# Designing a minibinder against TusB, mutant by mutant

The target is TusB, a subunit of a sulfurtransferase complex from Methylomonas.

Target sequence: MLHLLSQLPLQAEVFARMAPGDDIVLLDATVCGALRGHQDNRLLQQVMARACQVYAMRDMVEAYGLQAGRLLPGVEPIDYAGLVELTVKHPAIHSWC

The binder is a helical miniprotein of 81 residues.

Starting sequence: GRSEVEEIERRLRNVAEISSGNRKIQEKFLLAAFERLLKGDYSSPALRIILSYIEKIAPSADPSIRREFMELYEKFKKKLS

Predicted structure:
């Protein structure tokens, strides 16, 4: 499944519903949860340890100044072409707002 | 064919999931989705569906994004001839 997150703080009960092989995309200001040291890093690290991949929209990463090593290791920036490919990969998409 | 049309509609319908509460994200996603679709070969019914979606969304799009939608529209329209 593809999961789209658009609000902080990240909710532990949302992450509990994610399964191995799922992909997660941080939209808008949610990318700030991937700033190294942010309180929500723990949830992101836990889901990646369960074989999920976390992505952050590159335009927002740049807008919040999170590039150049400030982004939590394992979180990958993507552009809108990458987001389109994730929507092709997954038959089920859910937006958590 | 019908499976072609269903796939195009599925990709374009996904915009509702992407754009929940953020229209600029929707527009940027749709531009990327149409650019990906532009690389394929389509039947006339499939092309008309793509053109219909662009006609629906372009008038209300942000002015800078609207120009890109209209450029894509003309490229898809040329494939009909």

The site centres on a target helix carrying Y80, L83, V84, E85, T87 and V88, with target strand residues L4 and I93 nearby. The structures and binding outcomes described here all come from prediction, and none has been measured.

On the binder's first helix, R10 hydrogen-bonds to the backbone of target T87, R11 rests on target V88, N14 on target I93, and I18 on target L4 and L83. Binder loop residue N22 hydrogen-bonds to target D28. On the binder's second helix, K28 and A32 meet target Y80, F29 covers target L83, V84 and T87, and K28 and R36 form salt bridges with target D59 and E85, respectively.

Every mutation is in the binder, and each mutant is built from the best design so far.

## Mutant 1: I25V, F29W, A32I

How would I25V, F29W and A32I change the interaction with the target?

Result: They are predicted to weaken it greatly. Before the mutations, binder I25 only grazes target D28 and Y80, while F29 and A32 sit against the target helix. Afterwards, the binder has no reliable placement. Enlarging both packed side chains may crowd the interface, though their effects cannot be separated here. The starting design stays.

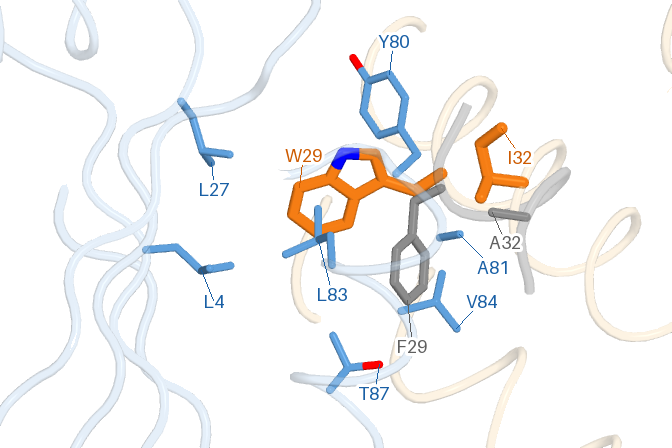
F29W and A32I near target Y80, L83 and V84, with old side chains in gray, new ones in orange and target residues in blue. The close-ups each come from a single predicted structure, whose polar contacts are dashed; the text follows the consensus of the predictions, so the two can differ.

## Mutant 2: R10H, I18A, K28I

How do R10H, I18A and K28I alter the interaction between binder and target?

Result: The modelled interaction is sharply diminished, and no dependable pose emerges. Histidine may not reach the backbone of target T87 as arginine does, alanine offers little to target L4 and L83, and isoleucine cannot form a salt bridge with target D59. Any of these could contribute.

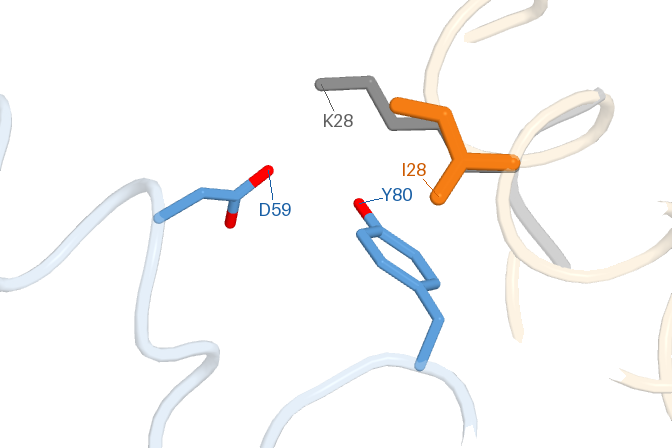
K28I beside target D59 and Y80, with the mutant laid onto the earlier design's pose.

## Mutant 3: R10K, F29L, R36Y

Do R10K, F29L and R36Y leave the binder's affinity intact?

Result: No, predicted affinity drops steeply, and the arrangement of the complex becomes uncertain. Tyrosine lacks the charge that pairs binder R36 with target E85, which is one possible cause. The hydrogen bond from binder R10 and the hydrophobic packing of binder F29 are put at risk at the same time.

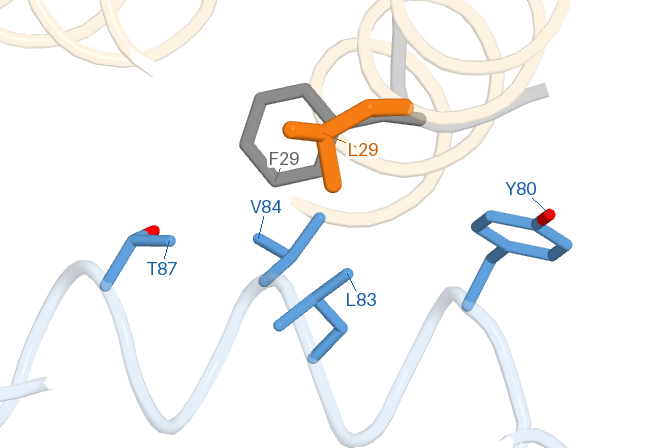
F29L with target Y80, L83, V84 and T87.

## Mutant 4: I18K, K28G, A32K

How does the I18K, K28G, A32K mutant bind compared with the best design so far?

Result: It is predicted to bind far more weakly, with no convincing docked position. Lysines replace nonpolar side chains facing target L4, L83 and Y80, and burying a charge is usually costly. Glycine also gives up the salt bridge to target D59 and may loosen the binder's second helix.

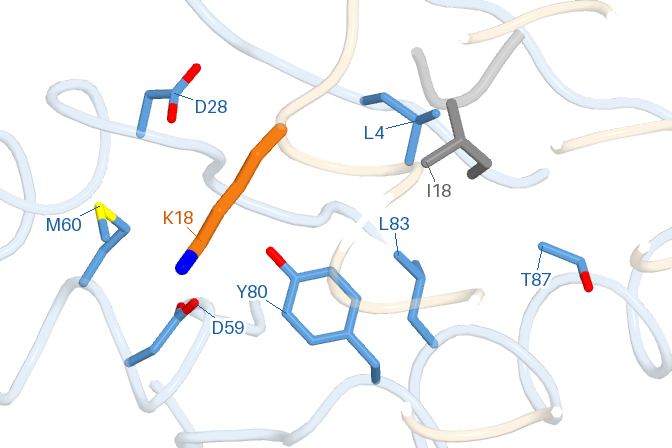
I18K near target L4, L83 and T87, with the mutant superimposed on the earlier design's pose.

## Mutant 5: D41K

Can you tell whether D41K improves the binder's affinity for the target?

Result: Yes, predicted affinity improves greatly, and D41K is carried forward. This binder loop position makes no lasting target contact as either aspartate or lysine, so its contacts do not explain the gain. An effect on overall charge or loop conformation is possible.

In the new best design, binder I25 and F29 both lie against target Y80, while binder K28 no longer holds a steady salt bridge with target D59.

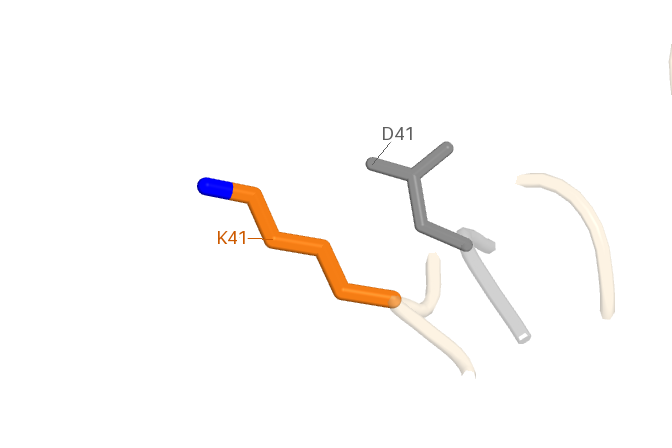
D41K, with no target residue close enough to be drawn.

## Mutant 6: F29L

Does F29L bring about stronger binding than that of the best design so far?

Result: No, predicted binding weakens greatly. Leucine touches target Y80, L83 and V84, just as phenylalanine does. Elsewhere, binder A33 gains contact with target V84, and binder R36 replaces R11 against target V88. The smaller side chain may fill the space less completely in this design, even with the same partners.

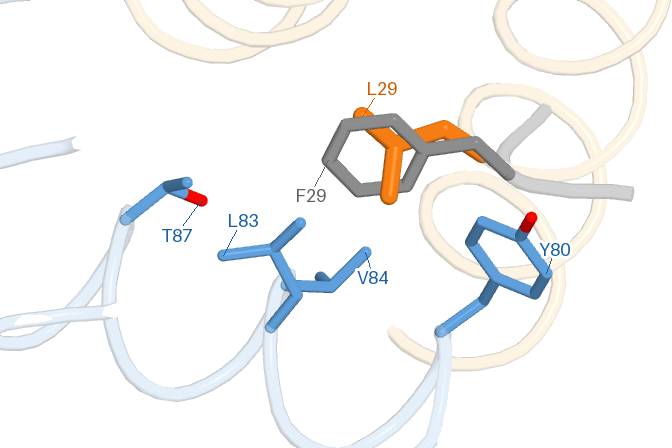
F29L beside target Y80, L83, V84 and T87.

## Mutant 7: N14V, I18M, F29L

What would N14V, I18M and F29L do to the interaction with the target?

Result: They would be expected to weaken it considerably. The binder shifts, and its V14 only brushes target I93, where N14 was packed. Binder M18 meets target S95 and C97 instead of L4, L29 misses target V84, and R11 leaves target V88. Together, the mutations seem to draw the binder away from part of the hydrophobic patch.

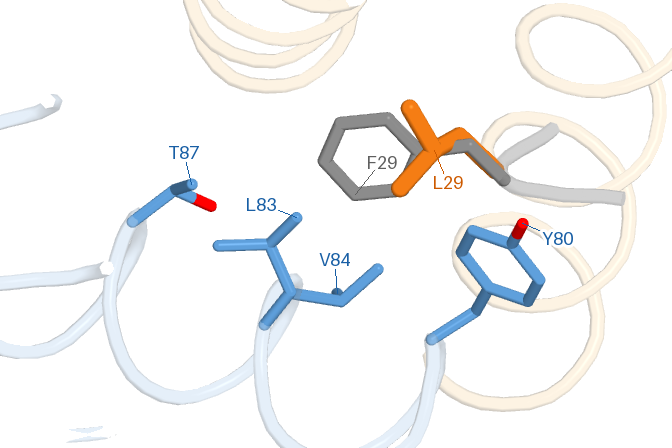
F29L and the target helix residues Y80, L83, V84 and T87.

## Mutant 8: R11N

In what way does R11N alter the interaction between binder and target?

Result: The computed interaction is diminished. On the binder's first helix, arginine's packing against target V88 gives way to a hydrogen bond from asparagine to target T87. Binder A33 and R36 pick up target V84 and V88, respectively, but these additions apparently do not make up for losing the long, charged side chain here.

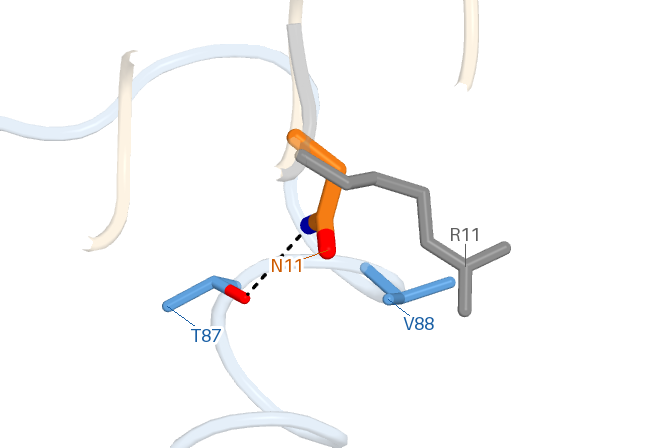
R11N with target T87 and V88.

## Mutant 9: A32I

Is the binder's affinity preserved with A32I?

Result: No, predicted affinity falls sharply. Binder A32 lies against target Y80, and with isoleucine there the binder cannot be placed with confidence. Since this mutation comes alone, it suggests that the second helix approaches the tyrosine too closely to accommodate a larger, branched side chain.

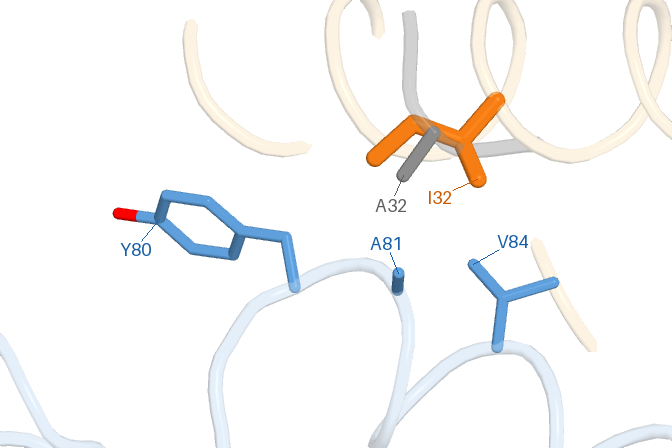
A32I beside target Y80, A81 and V84.

## Mutant 10: N14Q, I18V, F29I

Compared with the best design so far, how does the N14Q, I18V, F29I mutant bind?

Result: It binds much more weakly in the prediction and finds no trustworthy pose. The original side chains cover target I93, L4 and the patch around L83. Each replacement keeps the general chemistry but changes length or branching, which suggests that shape matters at one or more of these positions.

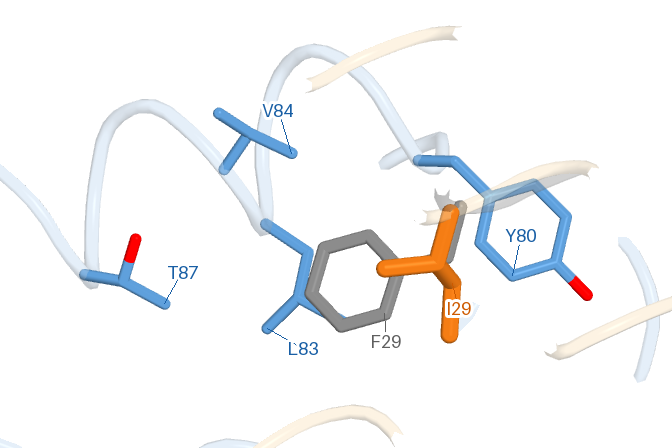
F29I with target Y80, L83, V84 and T87.

## Mutant 11: K41E, A58L, K77M

Would you say that K41E, A58L and K77M improve affinity?

Result: No, computed affinity drops a long way. These binder positions, in a loop, the third helix and the fourth helix, have no stable target contact before or after. Restoring a negative charge at position 41 might undo the benefit of D41K, but the other mutations could also be responsible.

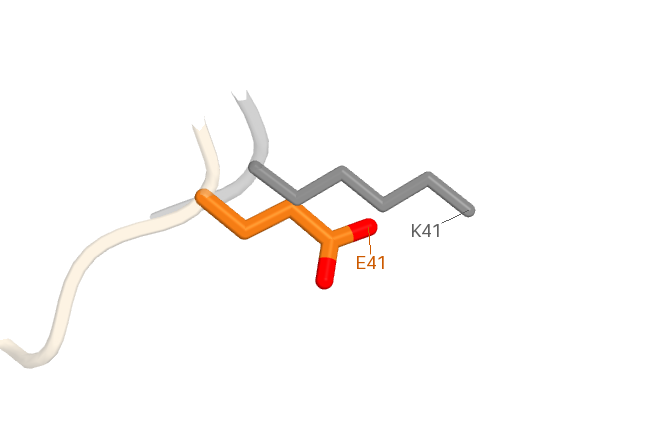
K41E, with no target residue near enough to show.

## Mutant 12: G1S, R13E, A46G

Do G1S, R13E and A46G produce stronger binding than the best design so far?

Result: No, modelled binding weakens. None of these binder positions steadily touches the target in either design. Elsewhere, binder I18 gains target L83, K28 pairs with target D59, and F29 gains target T87, while binder I25 and F29 both lose target Y80. Less coverage of that tyrosine may be the cost, although the link is indirect.

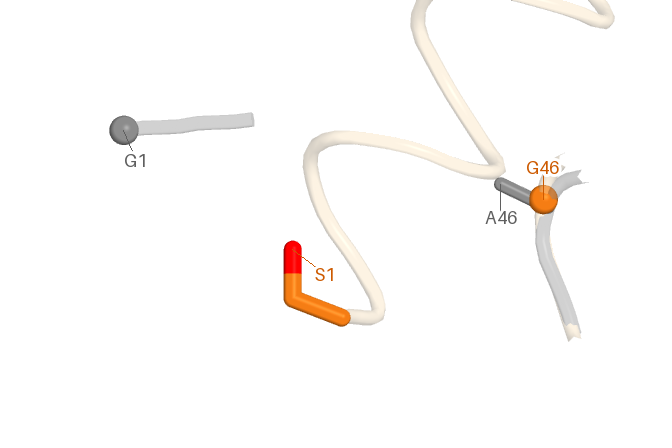
G1S and A46G, with the old binder laid onto the new pose and no target residue close enough to draw.

## Mutant 13: N14D, I25F, F29W, A32L

How would N14D, I25F, F29W and A32L affect the interaction?

Result: They are predicted to weaken it severely, leaving no credible pose. Binder N14 originally meets target I93, and binder I25, F29 and A32 all meet target Y80. Enlarging these neighbours of the tyrosine together probably overfills the space, especially given the sensitivity of binder position 32.

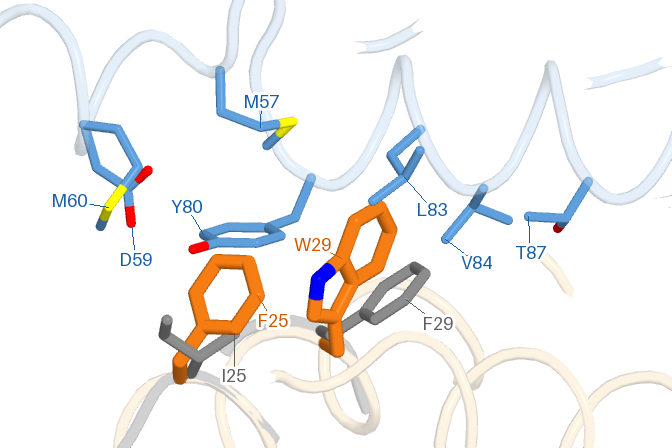
F29W and I25F near target M60, Y80 and L83, with the mutant laid onto the earlier design's pose.

## Mutant 14: K28I, A32V, A33V

How is the interaction altered by K28I, A32V and A33V?

Result: The predicted interaction is greatly diminished, and the binder's position is unresolved. Beforehand, binder K28 and A32 contact target Y80, and A33 skims target V84. All the replacements branch close to the backbone, which could both destabilize the second helix and obstruct its approach.

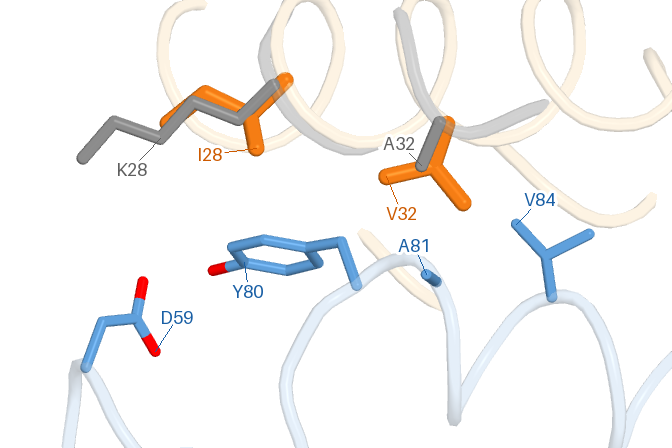
K28I and A32V near target D59, Y80, A81 and V84, with the mutant superimposed on the earlier design's pose.

## Mutant 15: R11N, I25F, F29L

Does affinity remain intact with R11N, I25F and F29L?

Result: Predicted affinity actually increases, and all three mutations are carried forward. Where binder I25 reaches only target Y80, F25 spreads across target L27, M60, Y80 and L83. Binder L29 keeps target Y80, L83 and V84, while N11 only brushes target T87 and V88. Binder A33 and R36 gain target V84 and V88, respectively.

R11N and F29L each fare worse alone, so context matters. A ring at binder position 25 may complement the smaller leucine one helical turn away, but I25F is not tested alone, and the gain belongs to the combination.

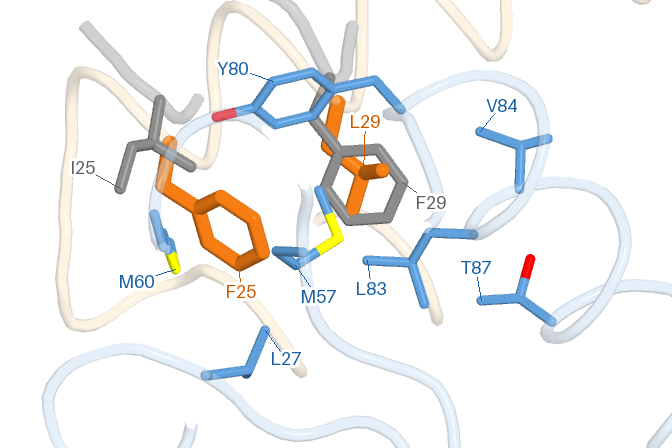
F29L and I25F with target L27, M60, Y80, L83 and V84.

## Mutant 16: S3R, E6A, N14D, K24E

How does the S3R, E6A, N14D, K24E mutant bind relative to the best design so far?

Result: It is predicted to bind more tightly, and all four mutations are kept. Binder D14 rests on target I93 as N14 does, and the other mutated positions make no sustained target contact before or after. The contacts offer no explanation, and no single mutation can take the credit.

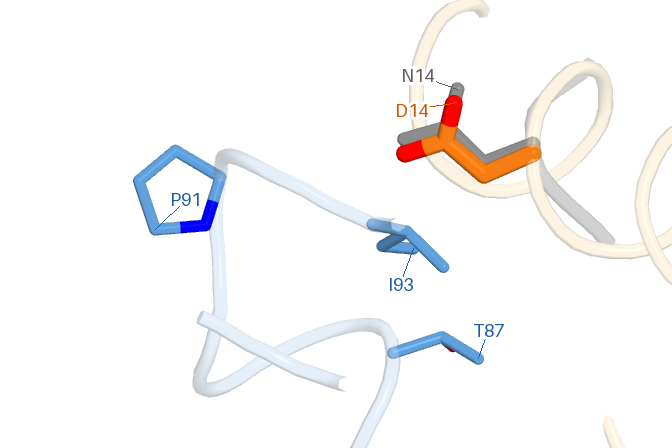
N14D beside target T87, P91 and I93.

## Mutant 17: K28Q

Could you say whether K28Q improves the binder's affinity?

Result: No, predicted affinity is about steady, and binder K28 stays. Glutamine lies against target Y80 much as lysine does. In this design, the side chain's carbon stem seems to matter more than its positive charge.

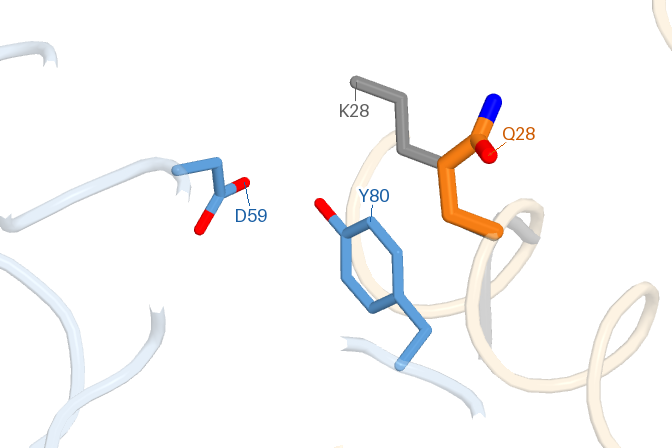
K28Q with target D59 and Y80.

## Mutant 18: I18F, F25Q, L29V

Do I18F, F25Q and L29V lead to stronger binding than the best design so far?

Result: No, predicted binding weakens greatly, and no well-defined complex emerges. Phenylalanine adds bulk where binder I18 meets target L4, glutamine replaces the ring lying on target L27, Y80 and L83, and valine shortens the reach toward the target helix. Crowding and lost hydrophobic packing are both plausible causes.

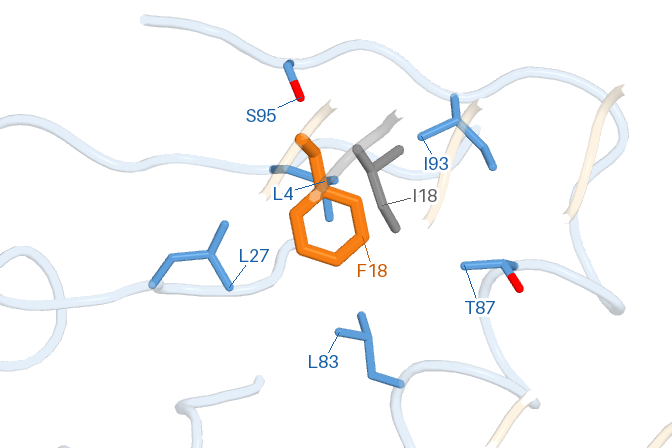
I18F near target L4, L27, L83 and I93.

## The resulting design

The best design overall is mutant 16, which carries S3R, E6A, R11N, N14D, K24E, I25F, F29L and D41K. It is predicted to bind far better than the starting design, and its interface is modelled with confidence.

Final sequence: GRREVAEIERNLRDVAEISSGNREFQEKLLLAAFERLLKGKYSSPALRIILSYIEKIAPSADPSIRREFMELYEKFKKKLS

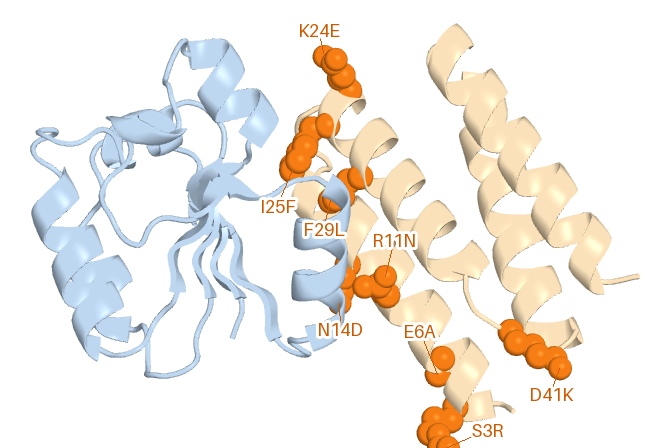
The whole final complex, with the target in pale blue, the binder in pale orange and side chains that differ from the start as orange spheres.

## What this target wants from a binder

The predictions favor a second helix that fits closely over target Y80, L83 and V84. Aromatic F25 and aliphatic L29 on the binder cover this patch together, with the ring extending to target L27. Binder position 32 favors a small alanine against target Y80, and binder A33 sits on target V84. Either lysine or glutamine serves at binder position 28.

Around this core, the favored binder keeps hydrophobic I18 on target L4, D14 against target I93 and polar N11 hydrogen-bonded to target T87. Its positively charged R36 pairs with target E85 and rests on target V88. Away from the interface, lysine is favored over aspartate at binder position 41.

The predictions argue against enlarging binder position 32 or introducing F29L or R11N alone. Mutants that replace binder I18, or put tryptophan, isoleucine or valine at binder position 29, also fare badly, though always alongside other mutations. Neighbouring side chains are best chosen together, since a mutation that lowers predicted affinity alone can belong to a combination that raises it.